Redesigning an antibody Fv against a PqqD family protein

The starting design is an antibody Fv that lies against a largely helical face of a PqqD family protein from the TACK group of archaea. The target sequence may represent only one domain. All structures and binding outcomes here are predicted from models of the complex, not measured.

Target sequence: MAAEKLFRRGQLGETPQGEKLLVNDKGMAYLVSDPVIAIWSSFEGNTPEEVVQEVAAVIGRDPSEVREPIMQIVSQLKEAELLAPGE

Starting design: VH: EVQLQESGPGLVQPSQSLSITCTVSGFSPSKDLFHWVRQSPGKGLEWLGVITTKNSFLYNAAFISRLSISKDNSKSQVFFKMNSLQTNDTAIYFCVRKNYDDFEIDYWGQGTLVTVSA VL: DVLMTQTPLSLPVSLGDQASISCRSSQTDDPDLEHGVLEWYLQKPGQSPKLLIYKTSNRASGVPDRFSGSGSGTDFTLKISRVEAADLGVYYCFQSHHLFLTFGGGTKLEIK

Heavy- and light-chain residues carry the prefixes H: and L:, and target residues carry none. Numbering is sequential along each chain and follows no antibody scheme.

At the outset, H:Leu33, H:Val50 and H:Leu58 gather around Val58, while H:Thr52 and H:Ser56 hydrogen-bond to Glu54 and Asn46, respectively. From CDR-L3, L:Leu99 reaches Pro35, Ala38, Ile39 and Val55. Each round modifies the working design, the best obtained so far, and is judged against it.

Round 1 puts phenylalanine in place of H:Leu58, a CDR-H2 residue resting on Val55 and Val58. The modelled interface improves greatly, and the replacement is kept. The ring retains both valines and extends to Ser42 and Glu54, so it probably covers the surface between two target helices more fully than leucine did.

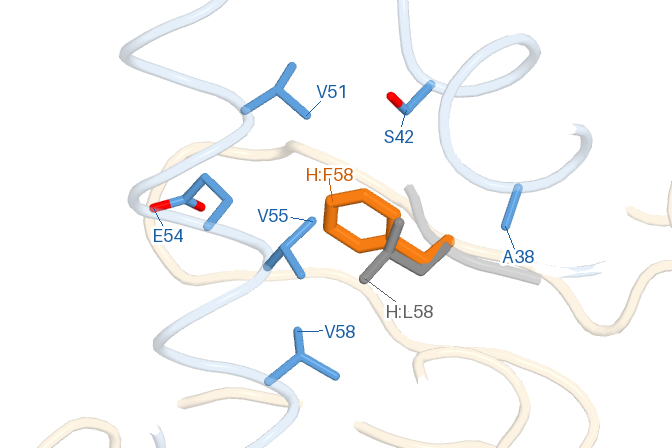
Phenylalanine in place of H:Leu58 near Ser42, Glu54, Val55 and Val58, with the old side chain gray, the new one orange and target residues blue. In every panel, a dashed line is a polar contact in that particular model; the discussion ignores those that don't recur across predictions.

Round 2 tries tyrosine in place of that H:Phe58, and tyrosine in place of L:His97, which grazes Ile59 and Arg61. The pair is inferior by the score. H:Tyr58 adds Ala38 and a hydrogen bond to Glu54, but its neighbours H:Ser56 and H:Phe57 lose contacts, and L:Tyr97 finds no lasting partner. Either replacement could be responsible.

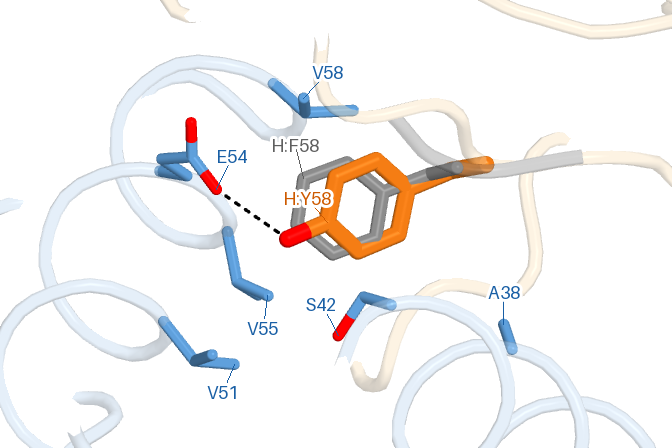
Tyrosine in place of H:Phe58, with Ala38, Ser42, Glu54, Val55 and Val58.

Round 3 combines valine in place of H:Phe103, serine in place of L:Asp32, arginine in place of L:Ser96 and methionine in place of L:Leu101. The aspartate forms a salt bridge with Arg61 but lies near the like-charged Glu65; the others only brush Gly60, Ile59 and Val58, respectively. The modelled interface deteriorates. L:Arg96 hydrogen-bonds to the Val58 backbone and L:Met101 leans on Val58, while H:Val103 makes no stable contact. L:Ser32 exchanges the salt bridge for a backbone hydrogen bond, one possible cost among several.

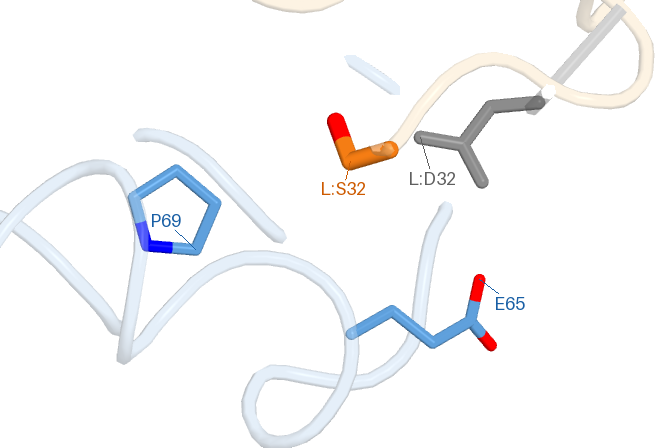
Serine in place of L:Asp32 near Glu65 and Pro69, with the old binder superimposed on the new pose.

Round 4 introduces phenylalanine in place of H:Ser56, which touches Glu54, and threonine in place of L:Phe100, which skims Asp34. This variant is superior by the score and becomes the working design. H:Phe56 spreads over Asn46, Glu50, Val51 and Glu54, whereas L:Thr100 remains marginal. The added coverage is the likelier explanation, since a ring can lie against the carbon atoms of polar side chains as well as against valine.

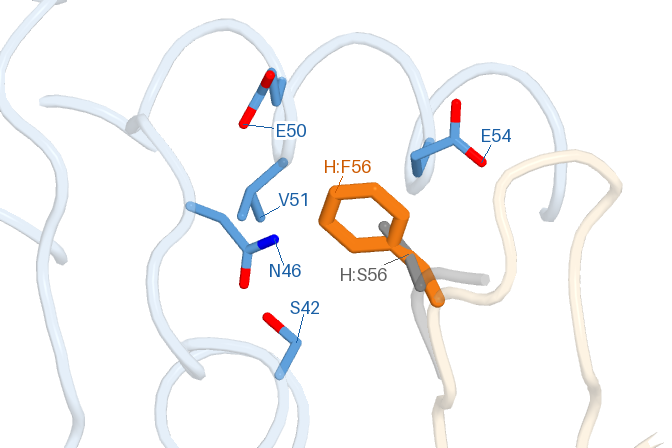
Phenylalanine in place of H:Ser56, with Asn46, Glu50, Val51 and Glu54.

Round 5 has threonine in place of H:Phe58, the ring spanning Ser42, Glu54, Val55 and Val58, and asparagine in place of L:Asp32, the salt-bridge partner of Arg61. By the score, the result is inferior. The pose shifts: H:Thr58 scarcely reaches Ala38, H:Phe56 moves toward the vacated surface, and L:Asn32 meets Pro69. Losing the ring, the charge pair or both may explain the decline.

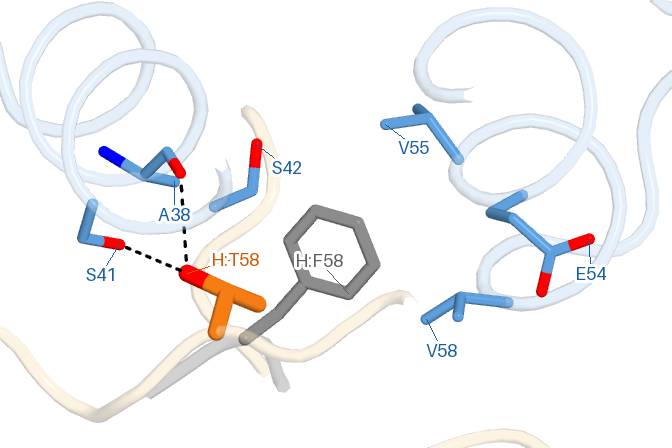
Threonine in place of H:Phe58, with Ala38, Ser42, Glu54, Val55 and Val58.

Round 6 sets glutamine in place of H:Tyr100, which lies against Ala57 and Gly60 and hydrogen-bonds to the Arg61 backbone. It also sets leucine in place of L:His35, which has a faint contact with Arg61. The modelled interface improves, and both are carried forward. Yet H:Gln100 only grazes Ala57, and L:Leu35 has no persistent partner. The contacts do not explain this gain.

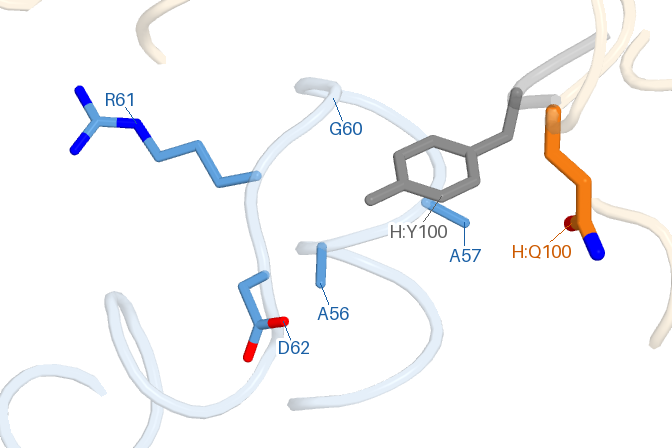
Glutamine in place of H:Tyr100, with Ala57, Gly60 and Arg61.

Round 7 uses glycine in place of H:Phe56, which covers Asn46, Glu50, Val51 and Glu54, and alanine in place of H:Phe57, which touches Glu44. The modelled interface deteriorates. Only faint contacts with Glu54 and Ser42 remain at these positions. Removing both rings presumably uncovers too much surface, and glycine may also loosen the loop.

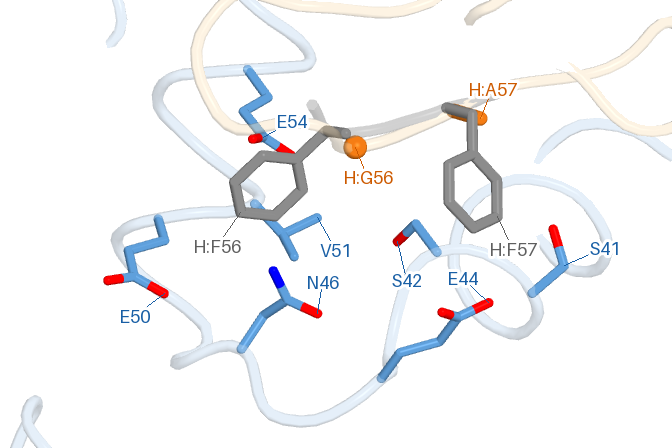
Glycine in place of H:Phe56 and alanine in place of H:Phe57, with Ser42, Glu44, Asn46, Glu50, Val51 and Glu54.

Round 8 tests methionine in place of L:Leu99, now seated against Ala38 and Val55. The variant proves inferior by the score. Methionine keeps Val55 but trades Ala38 for Val58. Both residues are nonpolar, so leucine's branched, less flexible shape may suit this site better.

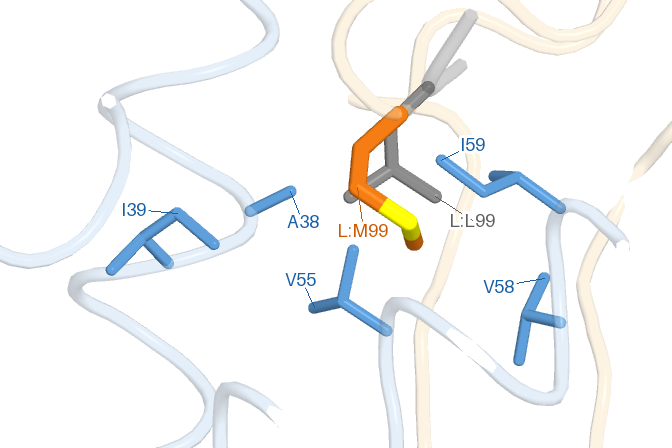
Methionine in place of L:Leu99, with Ala38, Val55 and Val58.

Round 9 pairs asparagine in place of the same L:Leu99 with glycine in place of L:Asp30, which has no regular target contact. Here the modelled interface deteriorates sharply. L:Gly30 remains uninvolved, while L:Asn99 sits among Pro35, Ile39 and Val55. An amide among nonpolar side chains gives up water without gaining hydrogen bonds, a likely penalty, although glycine could also disturb CDR-L1.

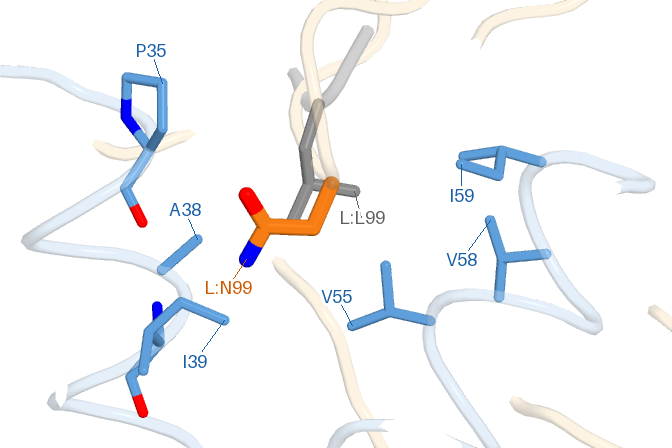
Asparagine in place of L:Leu99, with Pro35, Ala38, Ile39 and Val55.

Round 10 brings arginine in place of H:Phe56, on the patch around Val51, and tyrosine in place of H:Phe57, beside Glu44. The combination is inferior by the score. H:Arg56 hydrogen-bonds to Asn46 and touches Glu54 but leaves Glu50 and Val51; H:Tyr57 only skims Ser42 and Glu44. No salt bridge appears despite the nearby glutamates, suggesting that nonpolar coverage is worth more here than positive charge.

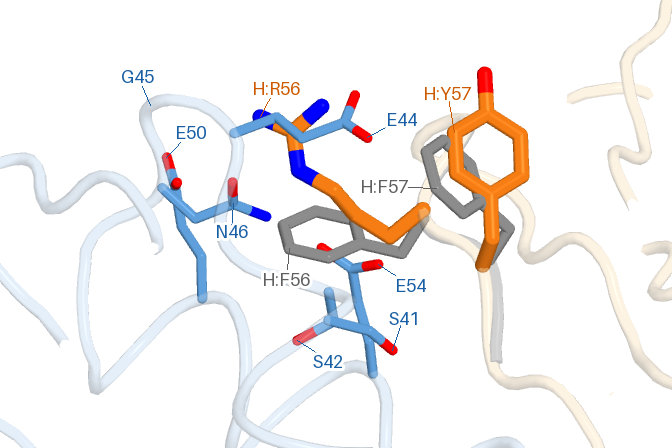
Arginine in place of H:Phe56 and tyrosine in place of H:Phe57, with Ser42, Glu44, Asn46, Glu50 and Glu54.

Round 11 examines isoleucine in place of H:Phe58, whose ring still stretches from Ser42 to Val58. The modelled interface deteriorates. Isoleucine holds only Val58, and H:Phe56 slides toward Ser42 and Val55, leaving Asn46 and Glu50. In this setting, a side chain branched close to the backbone apparently cannot match the ring's reach.

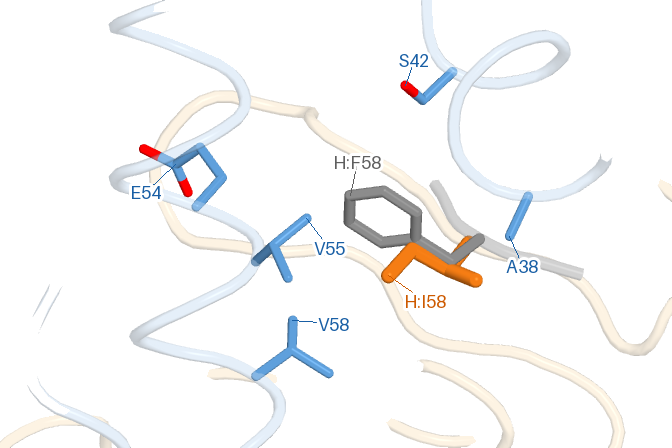
Isoleucine in place of H:Phe58, with Ser42, Glu54, Val55 and Val58.

Round 12 puts isoleucine in place of H:Leu33, a CDR-H1 residue in contact with Val58. The score marks this as inferior. Isoleucine meets Ala57 instead, and the framework residues H:Ala61 and H:Ile64 lose Ile37 and Ser41. Moving the branch point may alter how the heavy chain sits.

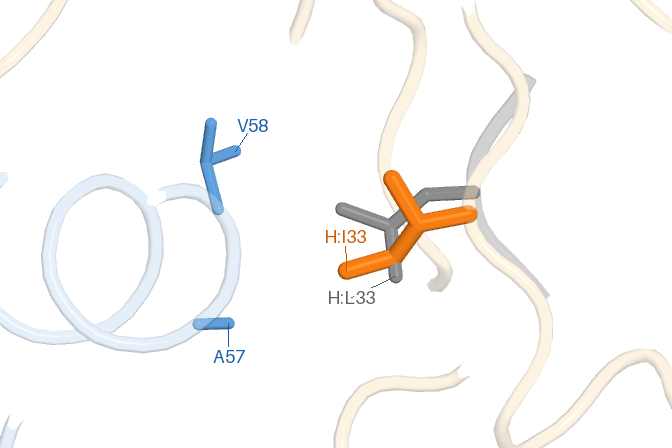
Isoleucine in place of H:Leu33, with Ala57 and Val58.

Round 13 tries phenylalanine in place of H:Leu33, again at the Val58 contact. The modelled interface deteriorates. The ring touches the same valine and gains nothing, so the contacts offer no clear cause; leucine may simply fit the space better.

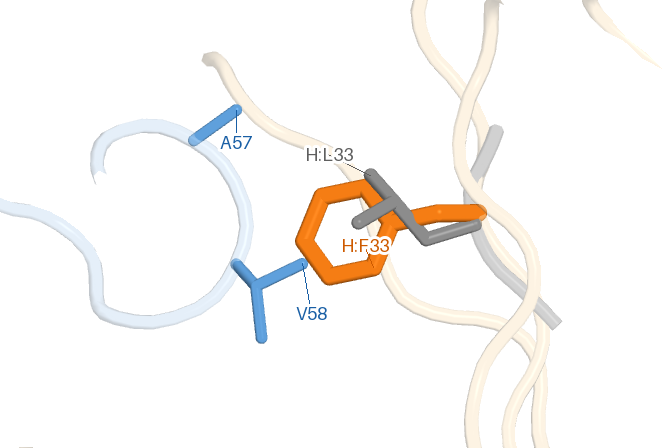
Phenylalanine in place of H:Leu33, with Ala57 and Val58.

Round 14 has glutamine in place of H:Lys98, a CDR-H3 residue with no consistent hold on the target. It is superior by the score and enters the working design. Glutamine hydrogen-bonds to the backbone of Ala57 and Val58 and rests against Val58, while H:Phe103 gains Ala57. These target residues lie near the end of a helix, where backbone carbonyls are often free. A neutral amide can probably satisfy them without the cost of burying a charge.

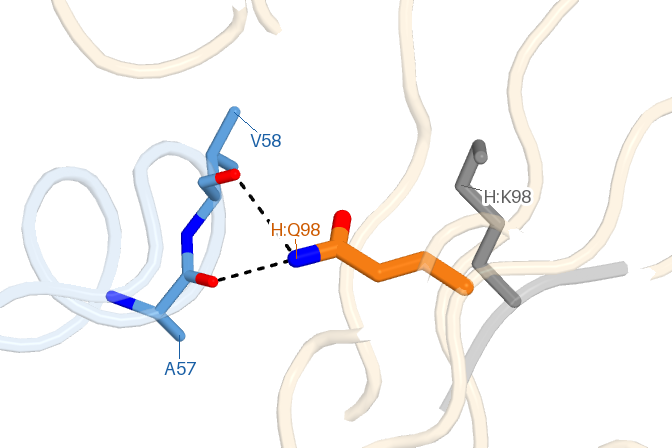
Glutamine in place of H:Lys98, with Ala57 and Val58.

Round 15 combines alanine in place of L:Glu34, which makes no stable target contact, with leucine in place of L:His98, which brushes Ile59 and Arg61. The result is inferior by the score. L:Ala34 stays out of contact, while L:Leu98 reaches Pro35, Ile39, Val66 and Ile70, and the adjacent L:Leu99 loses Pro35 and Ile59. The leucines may compete for one nonpolar patch, though an indirect effect of removing the glutamate is also possible.

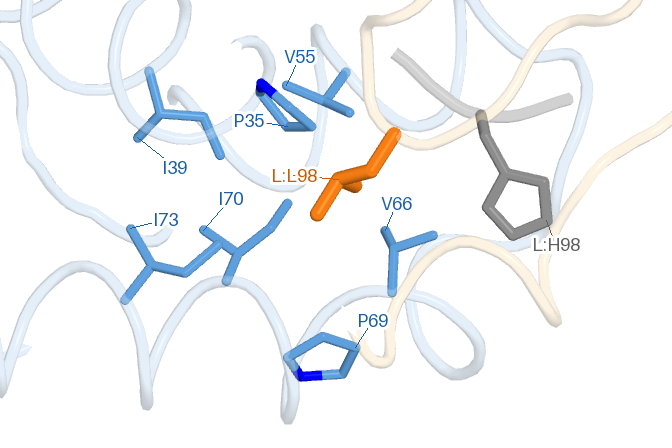
Leucine in place of L:His98, with Pro35, Ile39, Val66 and Ile70.

Round 16 puts leucine in place of both H:Phe57, now just grazing Ser42, and H:Phe58, which covers Ser42, Glu54, Val55 and Val58. With them come glutamate in place of L:Pro31, which lacks a regular partner, and arginine in place of L:Ser96, in light contact with Val58 and Ile59. The modelled interface improves, and all four are kept.

H:Leu57 stays marginal and L:Glu31 uninvolved. H:Leu58 touches Ala38, while H:Phe56 takes over Ser42 and Val55, and L:Arg96 hydrogen-bonds to the Val58 backbone and lies against Ile59. The ring at H:56, absent in round 1, may make leucine tolerable at H:58. However, a similar shift did not rescue rounds 5 or 11, and L:Arg96 was also in the rejected round 3, so no single replacement can take the credit.

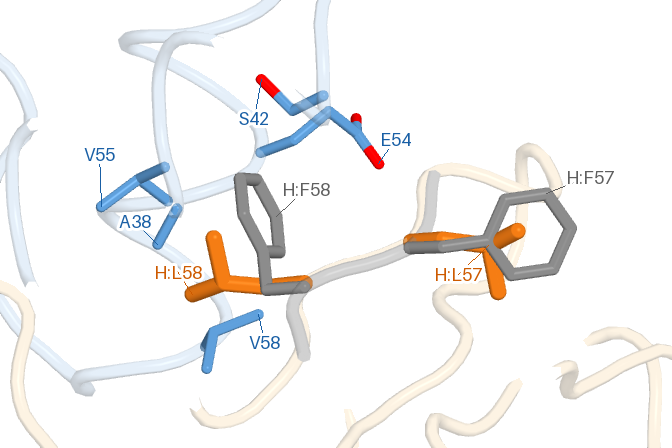
Leucine in place of both H:Phe57 and H:Phe58, with Ala38, Ser42, Glu54, Val55 and Val58.

Round 17 introduces leucine in place of H:Val50 and phenylalanine in place of L:Leu101, both of which touch Val58. The modelled interface deteriorates. Both larger residues keep that contact, and L:Phe101 adds Ile59, but L:Arg96 loses Ile59 and L:Leu99 loses Pro35. The extra bulk may crowd an already occupied site.

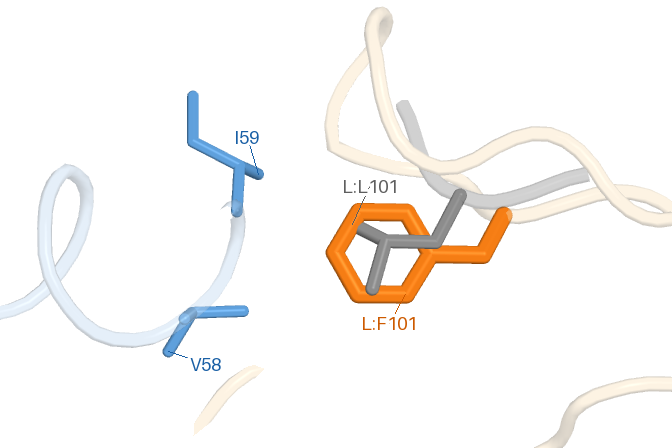
Phenylalanine in place of L:Leu101, with Val58 and Ile59.

The best design overall is that of round 16. It is far superior to the start by the score, and its interface is predicted with confidence. It carries H:Phe56, H:Leu57, H:Gln98, H:Gln100, L:Glu31, L:Leu35, L:Arg96 and L:Thr100, with H:58 back at its original leucine.

Final design: VH: EVQLQESGPGLVQPSQSLSITCTVSGFSPSKDLFHWVRQSPGKGLEWLGVITTKNFLLYNAAFISRLSISKDNSKSQVFFKMNSLQTNDTAIYFCVRQNQDDFEIDYWGQGTLVTVSA VL: DVLMTQTPLSLPVSLGDQASISCRSSQTDDEDLELGVLEWYLQKPGQSPKLLIYKTSNRASGVPDRFSGSGSGTDFTLKISRVEAADLGVYYCFQRHHLTLTFGGGTKLEIK

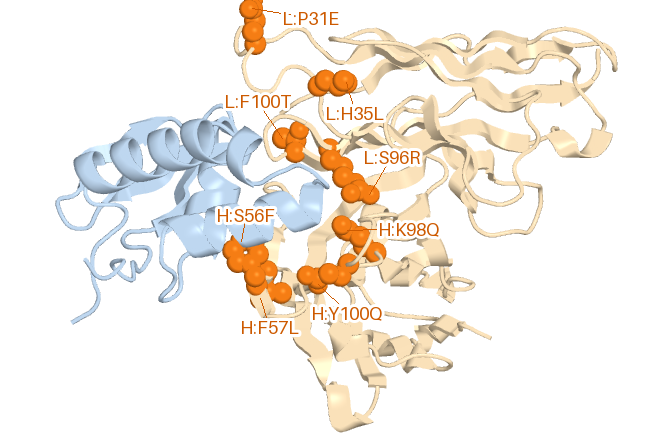
The final complex, with the target pale blue, the binder pale orange and side chains that differ from the start shown as orange spheres.

For this target, the predictions favor a close nonpolar fit around Val58, supplied by H:Leu33, H:Val50 and L:Leu101. They favor a phenylalanine from CDR-H2 over Ser42, Glu54 and Val55, first provided by H:58 and finally by H:56, and leucine at L:99 against the patch around Pro35 and Ile39. The polar contacts they retain are specific: glutamine at H:98 to the Ala57 backbone, H:Thr52 to Glu54 and, with less separate evidence, arginine at L:96 to the Val58 backbone.

The predictions argue against extra bulk around Val58, isoleucine at H:33 or H:58, and methionine at L:99. Evidence from paired replacements also discourages a polar residue at L:99 and glycine or arginine at H:56. A new contact is no guarantee of better predicted binding, particularly when a neighbour loses its own.